Endonuclease III is a bacterial DNA repair enzyme that removes oxidized pyrimidines. The site considered here combined helices and loops, with exposed phenylalanines lying among several positively charged arginines.

Target sequence: MVQVEQVDGILRSLAVLYPDATTDLVHANPYELLVATILSAQTTDVRVNQVTPELFARYPDPHALAGASREDLEKILRPLGFFRAKAKSLEGLGKALVEEHDAVVPATRDELMKLPGVGRKTANVVLGNAFGIPAITVDTHVGRLTRRWGWTAHKDPVKAERDLMEIMPEDNWTIDCHRIIYHGRAVCHARAPKCGACELAELCPSAS

Starting minibinder, 72 residues: DEQEDKKQNIIVLGLVYKEEFPGDSPSPIDKVFFDSYVNLAKTGEVTDEQYDQFMKVAKEIFKELPDFEEDQ

Computed backbone of the complex, before any changes:
Amino acid sequence: MVQVEQVDGILRSLAVLYPDATTDLVHANPYELLVATILSAQTTDVRVNQVTPELFARYPDPHALAGASREDLEKILRPLGFFRAKAKSLEGLGKALVEEHDAVVPATRDELMKLPGVGRKTANVVLGNAFGIPAITVDTHVGRLTRRWGWTAHKDPVKAERDLMEIMPEDNWTIDCHRIIYHGRAVCHARAPKCGACELAELCPSAS
Amino acid sequence: DEQEDKKQNIIVLGLVYKEEFPGDSPSPIDKVFFDSYVNLAKTGEVTDEQYDQFMKVAKEIFKELPDFEEDQ
């Protein structure tokens, strides 16, 4: 059974450790974040940030993106993994935003998830980081750490998200997920976690 | 070019592995993945069978990454 004191203790420690945790994807507006987040699938944020300056210079808004050629998109996206599929998604995205959303990125999960290349994780990232609408993003780090802390037993990210919504303070869902991700990268690794250096070890039932 | 696409995907997944599993001690399946990654990145031509096997191992390692294909 999850204890409120343990949850609060972990989240407070994470806030001290990672006070400024946020997305590493460079963006100036919701359109740029949506595009960058789609591009980040199965690749690194560093590689996404290497291509997005040129991409956004050429295609600064949904109207511009709707007019993009597949070939030009593929050329810009080439350093990314799965870049042909991502170019197809961006081609469809520009058209969908213009034709169905008046060239405005929608601010609901259901509408976002209907867009090409946008699943639940991408939608939650955009809601939280571009619109300030609290959302829990369950990536591999969030899933692993919250299982290790006993906050969820689920490996399925949607079921895990539901468990976390019951125990994490809603106002901080977005930043707390970033803090969990930072901790998962720095300390609580998938293999051989650094429990000896983990400031959360006393609160963690999985600490060794 | 299909060969270039395969090699790019292999390279990028190797980088994702390093980002998501830093400081890891290799398990047997991690070793298979990493050896395949290194070998295939150097290979002049990657067959469909080699690529499909690499992707199968990658999916097994990354099954903790639910955003590999976002699906309801």

All structures and binding effects described here were computed, and none was measured.

In the starting model, the binder's first helix lay along target residues T43, R47 and R78 to R84. Binder residues N9, L13 and M55 gathered around target F82, while F21, P22 and D30 met the target loop from H189 to R191. Each trial edited the best design so far, the incumbent, and was compared with it.

## Trial 1: E70D

E70D left predicted binding essentially unchanged. The edit shortened an acidic side chain in the binder's C-terminal tail, where neither glutamate nor aspartate kept a lasting contact with the target. The starting design remained the incumbent.

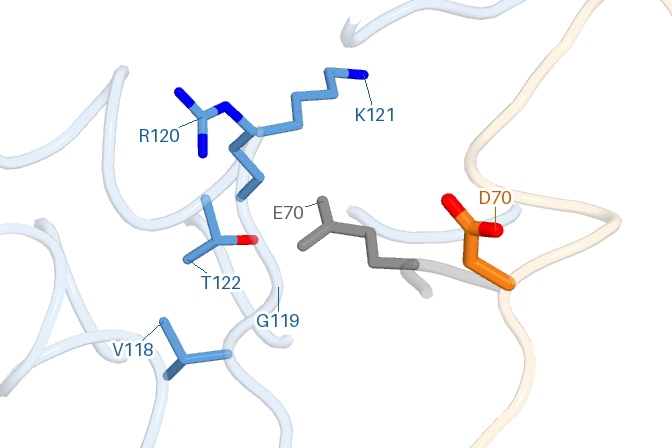
E70D near target V118 to T122, with the old side chain in gray, the new one in orange and target residues in blue. The close-ups each come from a single predicted structure, whose polar contacts are dashed; the description keeps to bonds found in a majority of the models.

## Trial 2: L15E

L15E, in the first helix, produced a large predicted gain. Leucine had rested against target R47 without complementing its charge, whereas glutamate formed a salt bridge with it. That pairing probably explained the gain, which came even though binder E20 lost its salt bridge to target R185, now touched by binder P22. The variant became the incumbent.

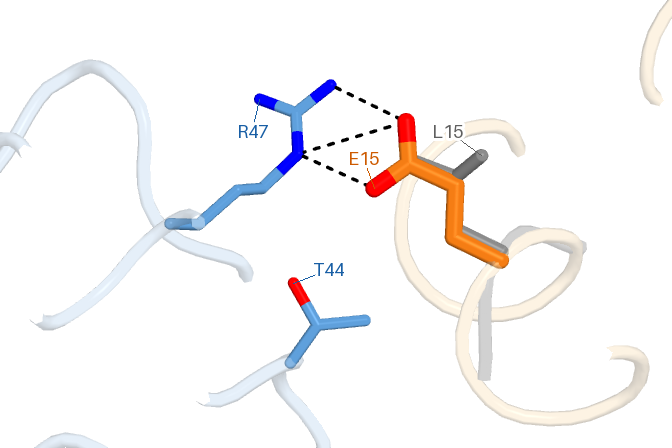
L15E beside target T44 and R47.

## Trial 3: Q72V

Q72V, at the binder's C-terminus, was predicted to diminish binding. Valine kept glutamine's contact with target F82 and added Q42, and other contacts appeared elsewhere. The backbone of binder P22 lost its hydrogen bond to target H189, but the contacts as a whole did not clearly explain the loss. The edit was dropped.

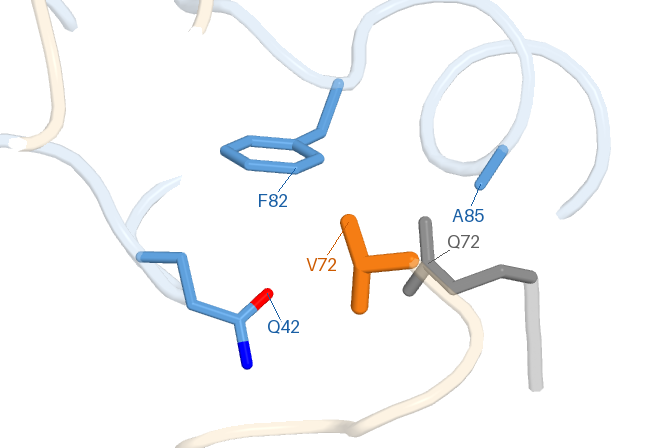
Q72V with target Q42, F82 and A85.

## Trial 4: N9K, E15Q, P28D

Together, N9K, E15Q and P28D gave a large predicted loss and were discarded. The variant could not be placed reliably on the target, so only the old contacts offered clues. Binder N9 had hydrogen-bonded to the backbone of target F82, a role that a long lysine might fill poorly, and neutral Q15 could not retain the salt bridge to target R47. Binder P28 had only grazed target R191.

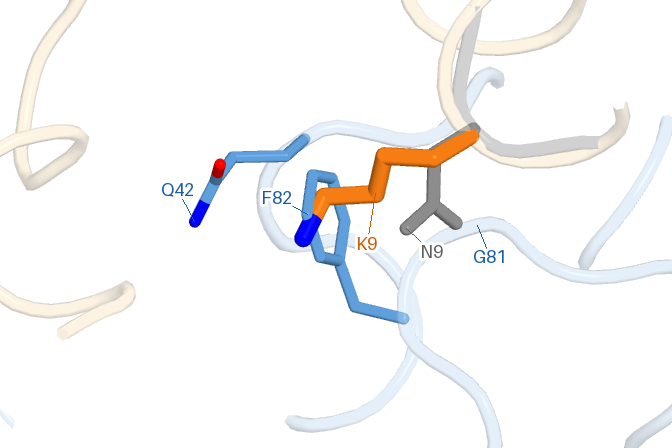
N9K laid onto the earlier design's pose, near target Q42, G81 and F82.

## Trial 5: E15Q, F21A, D24G

Combining E15Q, F21A and D24G was predicted to diminish binding sharply, and the incumbent stood. No dependable pose emerged. Glutamine removed the charge facing target R47, and alanine removed the ring that had leaned on target A190. Binder D24 had lacked a stable contact, although glycine might have loosened its loop. Any of these could have contributed.

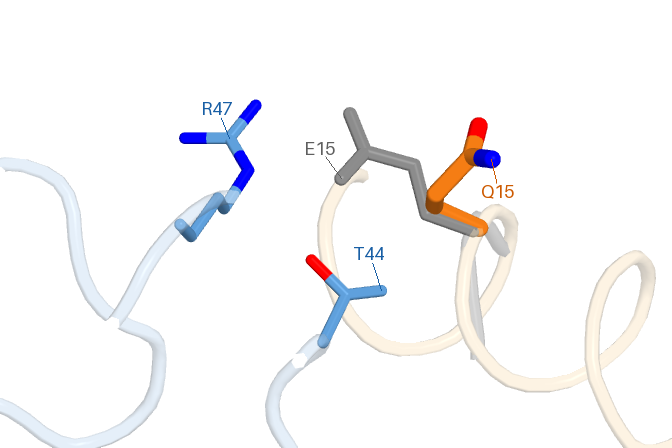
E15Q superimposed on the earlier design's pose, beside target T44 and R47.

## Trial 6: V16T, E20H, P66D

V16T, E20H and P66D brought a large predicted loss and were not kept. The binding geometry became uncertain. Threonine added polarity where binder V16 had nestled against target Q42 and T43, and aspartate replaced a loop proline lying against target K121, D139 and P157. E20H removed an acid near D139, but P66D may have introduced fresh repulsion there.

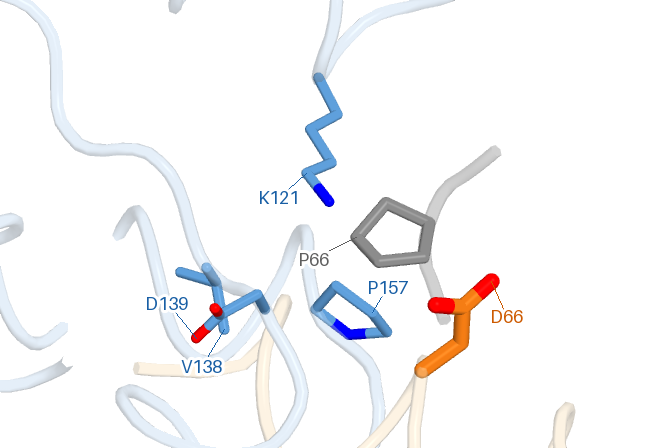
P66D laid onto the earlier design's pose, among target K121, V138, D139 and P157.

## Trial 7: S27A

S27A made no appreciable difference to predicted binding. The loop serine had sat against target R191, which alanine only brushed, suggesting that this contact contributed little. The incumbent kept its serine.

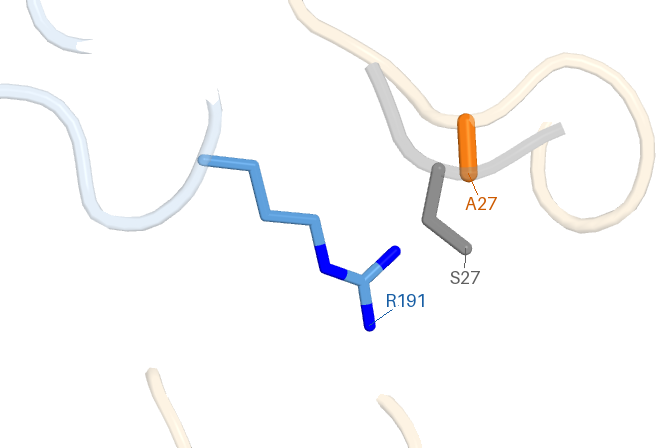
S27A beside target R191.

## Trial 8: D24Y, L65W, D71I

The edits D24Y, L65W and D71I caused a large predicted loss and were rejected. In a shifted pose, binder I71 met target A41, Q42, F82 and K86, but W65 lost leucine's contact with target T140. Binder D67 also approached the similarly charged target D139, and binder P22 lost its hydrogen bond to target H189. Position 24 stayed unengaged. The new packing apparently could not offset the disruption elsewhere.

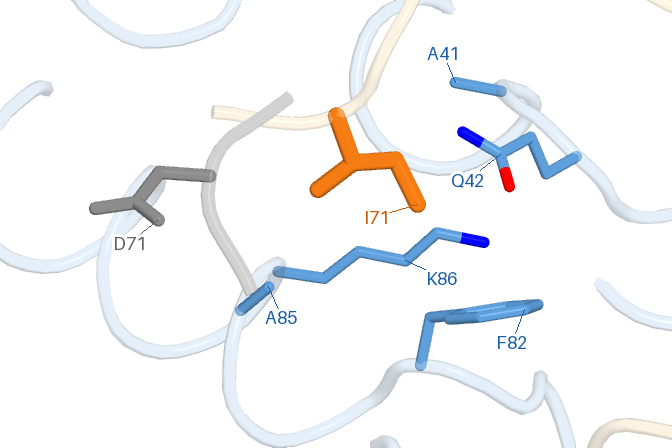
D71I with target A41, Q42, F82 and K86, the old binder laid onto the new pose.

## Trial 9: L13F, P26D, S27A

L13F, P26D and S27A were together predicted to diminish binding, leaving the incumbent in place. Phenylalanine reached the same target residues as leucine, Q42 and F82, while the two loop edits altered contacts little. Binder Q8 no longer rested on target P79, perhaps because the larger ring nudged the first helix, but the cause was not isolated.

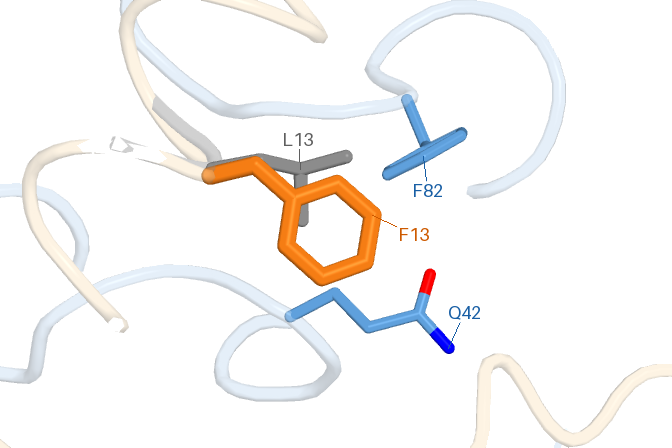
L13F beside target Q42 and F82.

## Trial 10: D5Y, P28S, E69N

Together, D5Y, P28S and E69N gave a large predicted gain, and all three entered the incumbent. Binder D5 had touched target F83 and formed a salt bridge with R84. Tyrosine instead spread across F82, F83 and R84, while binder E2 and E4 formed salt bridges with target R84 and R78, respectively.

An aromatic ring suits both phenylalanine neighbors and the flat face of an arginine, so D5Y was a plausible source of the gain. Binder S28 made no lasting contact and N69 only skimmed target Q42, but their contributions could not be separated from it.

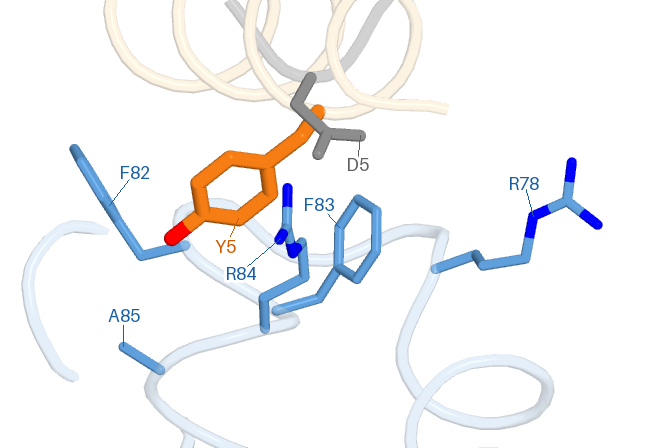
D5Y with target R78 and F82 to A85.

## Trial 11: Y5I, F21K, P22T

Y5I, F21K and P22T were predicted to diminish binding greatly and were set aside. Isoleucine retained target F83 and R84 but missed F82. Binder F21 and P22 had fitted against target H189 to R191, whereas their replacements made only glancing contacts. Binder D24 and D30 also lost salt bridges to R191. The loss probably reflected weaker engagement of both patches, with lysine a poor partner for an arginine-bearing loop.

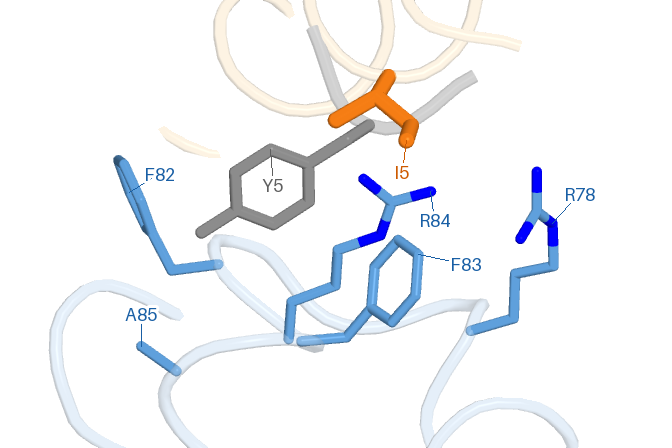
Y5I with target R78 and F82 to A85.

## Trial 12: E2D

E2D, near the binder's N-terminus, yielded a predicted gain and was carried forward. Aspartate preserved the salt bridge to target R84, and binder E4 gained packing against target R78 and F83. The shorter side chain may have drawn the start of the helix closer to the target.

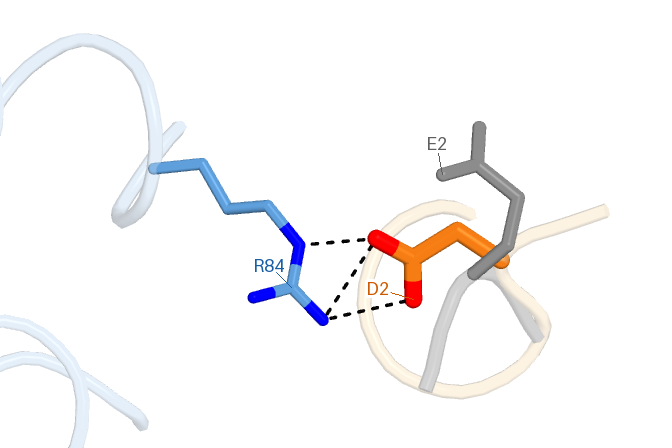
E2D beside target R84.

## Trial 13: D71E

With D71E, predicted binding stayed about level. The tail aspartate had hydrogen-bonded to target T122, whereas glutamate just reached G119, so that bond appeared dispensable. The incumbent was retained.

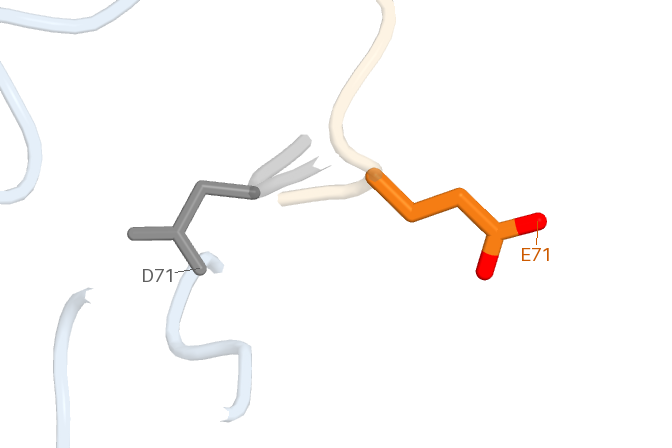
D71E with the old binder laid onto the new pose and no target residue close enough to draw.

## Trial 14: E70L

E70L was predicted to have little effect on binding and was not adopted. Unlike glutamate, leucine settled against target Q42 and F82, and the backbones of binder D1 and N69 gained hydrogen bonds to target R84 and Q42, respectively. Why these additions brought no benefit was unclear, although ordering flexible chain ends can carry a cost.

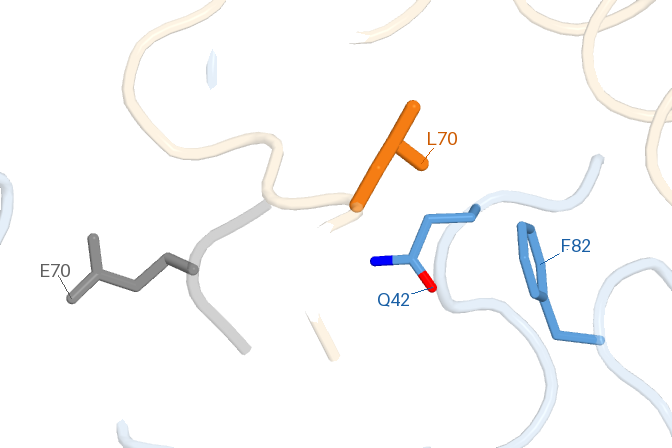
E70L near target Q42 and F82, with the old binder laid onto the new pose.

## Trial 15: N9D, F21Y, E70L

The combination of N9D, F21Y and E70L led to a large predicted loss, so the incumbent stayed. Binder positions 9 and 21 kept their partners, and L70 again met target Q42 and F82. However, the pose moved, separating binder E4 from target F83, Y5 from F82 and D24 from R191. Because E70L alone had been neutral, N9D, F21Y or an interaction among the edits was the likelier cause. A charge at position 9, for example, might be costly to shield from water.

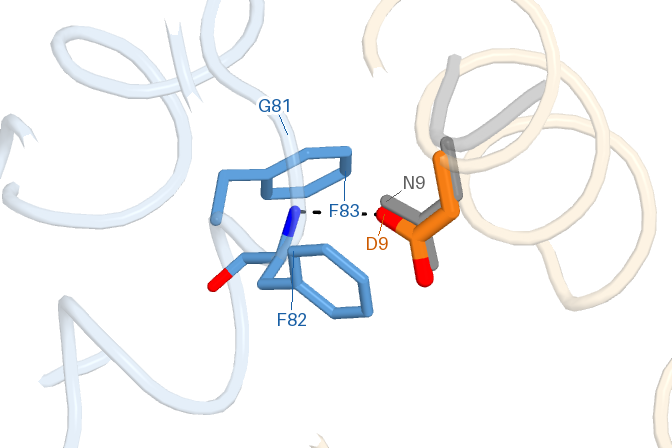
N9D beside target G81, F82 and F83.

## Trial 16: Q8E, E15K, P22N

Q8E, E15K and P22N were predicted to diminish binding severely and were discarded. No trustworthy arrangement of the complex was obtained. Binder Q8 had hydrogen-bonded to the backbone of target P79, whose carbonyl needs a donor that charged glutamate lacks. Lysine would probably repel target R47, and P22N removed the proline that had lain against target H189.

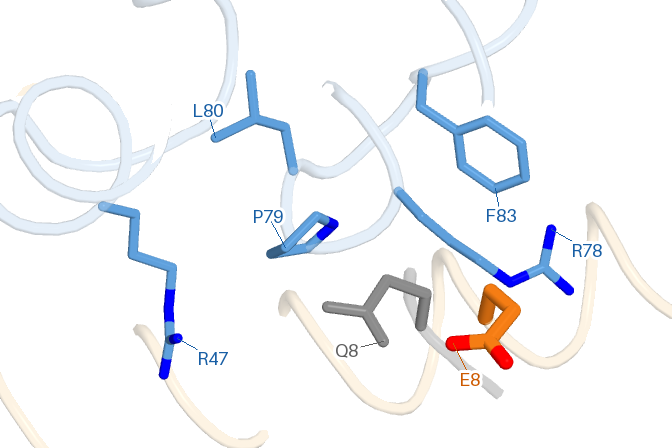
Q8E laid onto the earlier design's pose, near target R47, R78, P79, L80 and F83.

## The resulting design

The best design was the incumbent from trial 12. It carried E2D, D5Y, L15E, P28S and E69N, and showed a large predicted gain over the start, with a confidently modelled interface.

Final sequence: DDQEYKKQNIIVLGEVYKEEFPGDSPSSIDKVFFDSYVNLAKTGEVTDEQYDQFMKVAKEIFKELPDFNEDQ

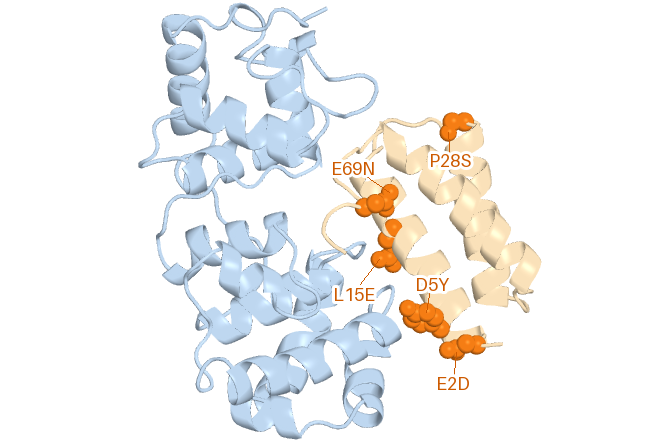
The final complex, with the target in pale blue, the binder in pale orange and side chains that differ from the start as orange spheres.

The predictions favored a binder that met the target's arginines with acids and covered its exposed phenylalanines. Single edits gave the clearest support to glutamate at binder position 15, facing target R47, and aspartate at position 2, facing R84. Combined edits suggested, less directly, an aromatic residue at position 5 across target F82 to R84, neutral amides at 8 and 9 for hydrogen bonds to the target backbone, and aliphatic residues at 13 and 16 against target F82 and T43. At the other patch, the favored design kept binder F21 and P22 against target H189 to R191, acids at 24, 30 and 64 around R191, and L65 on target T140.

The changes to avoid, all inferred from combined edits, were neutralizing or reversing the charge at position 15, charging positions 8 and 9, removing the rings at 21 and 22, and enlarging the leucines at 13 and 65. Extra hydrophobic contacts from tail positions 70 to 72 never came with a predicted gain, so the models favored matching charge and shape in and around the first helix over adding contacts at the tail.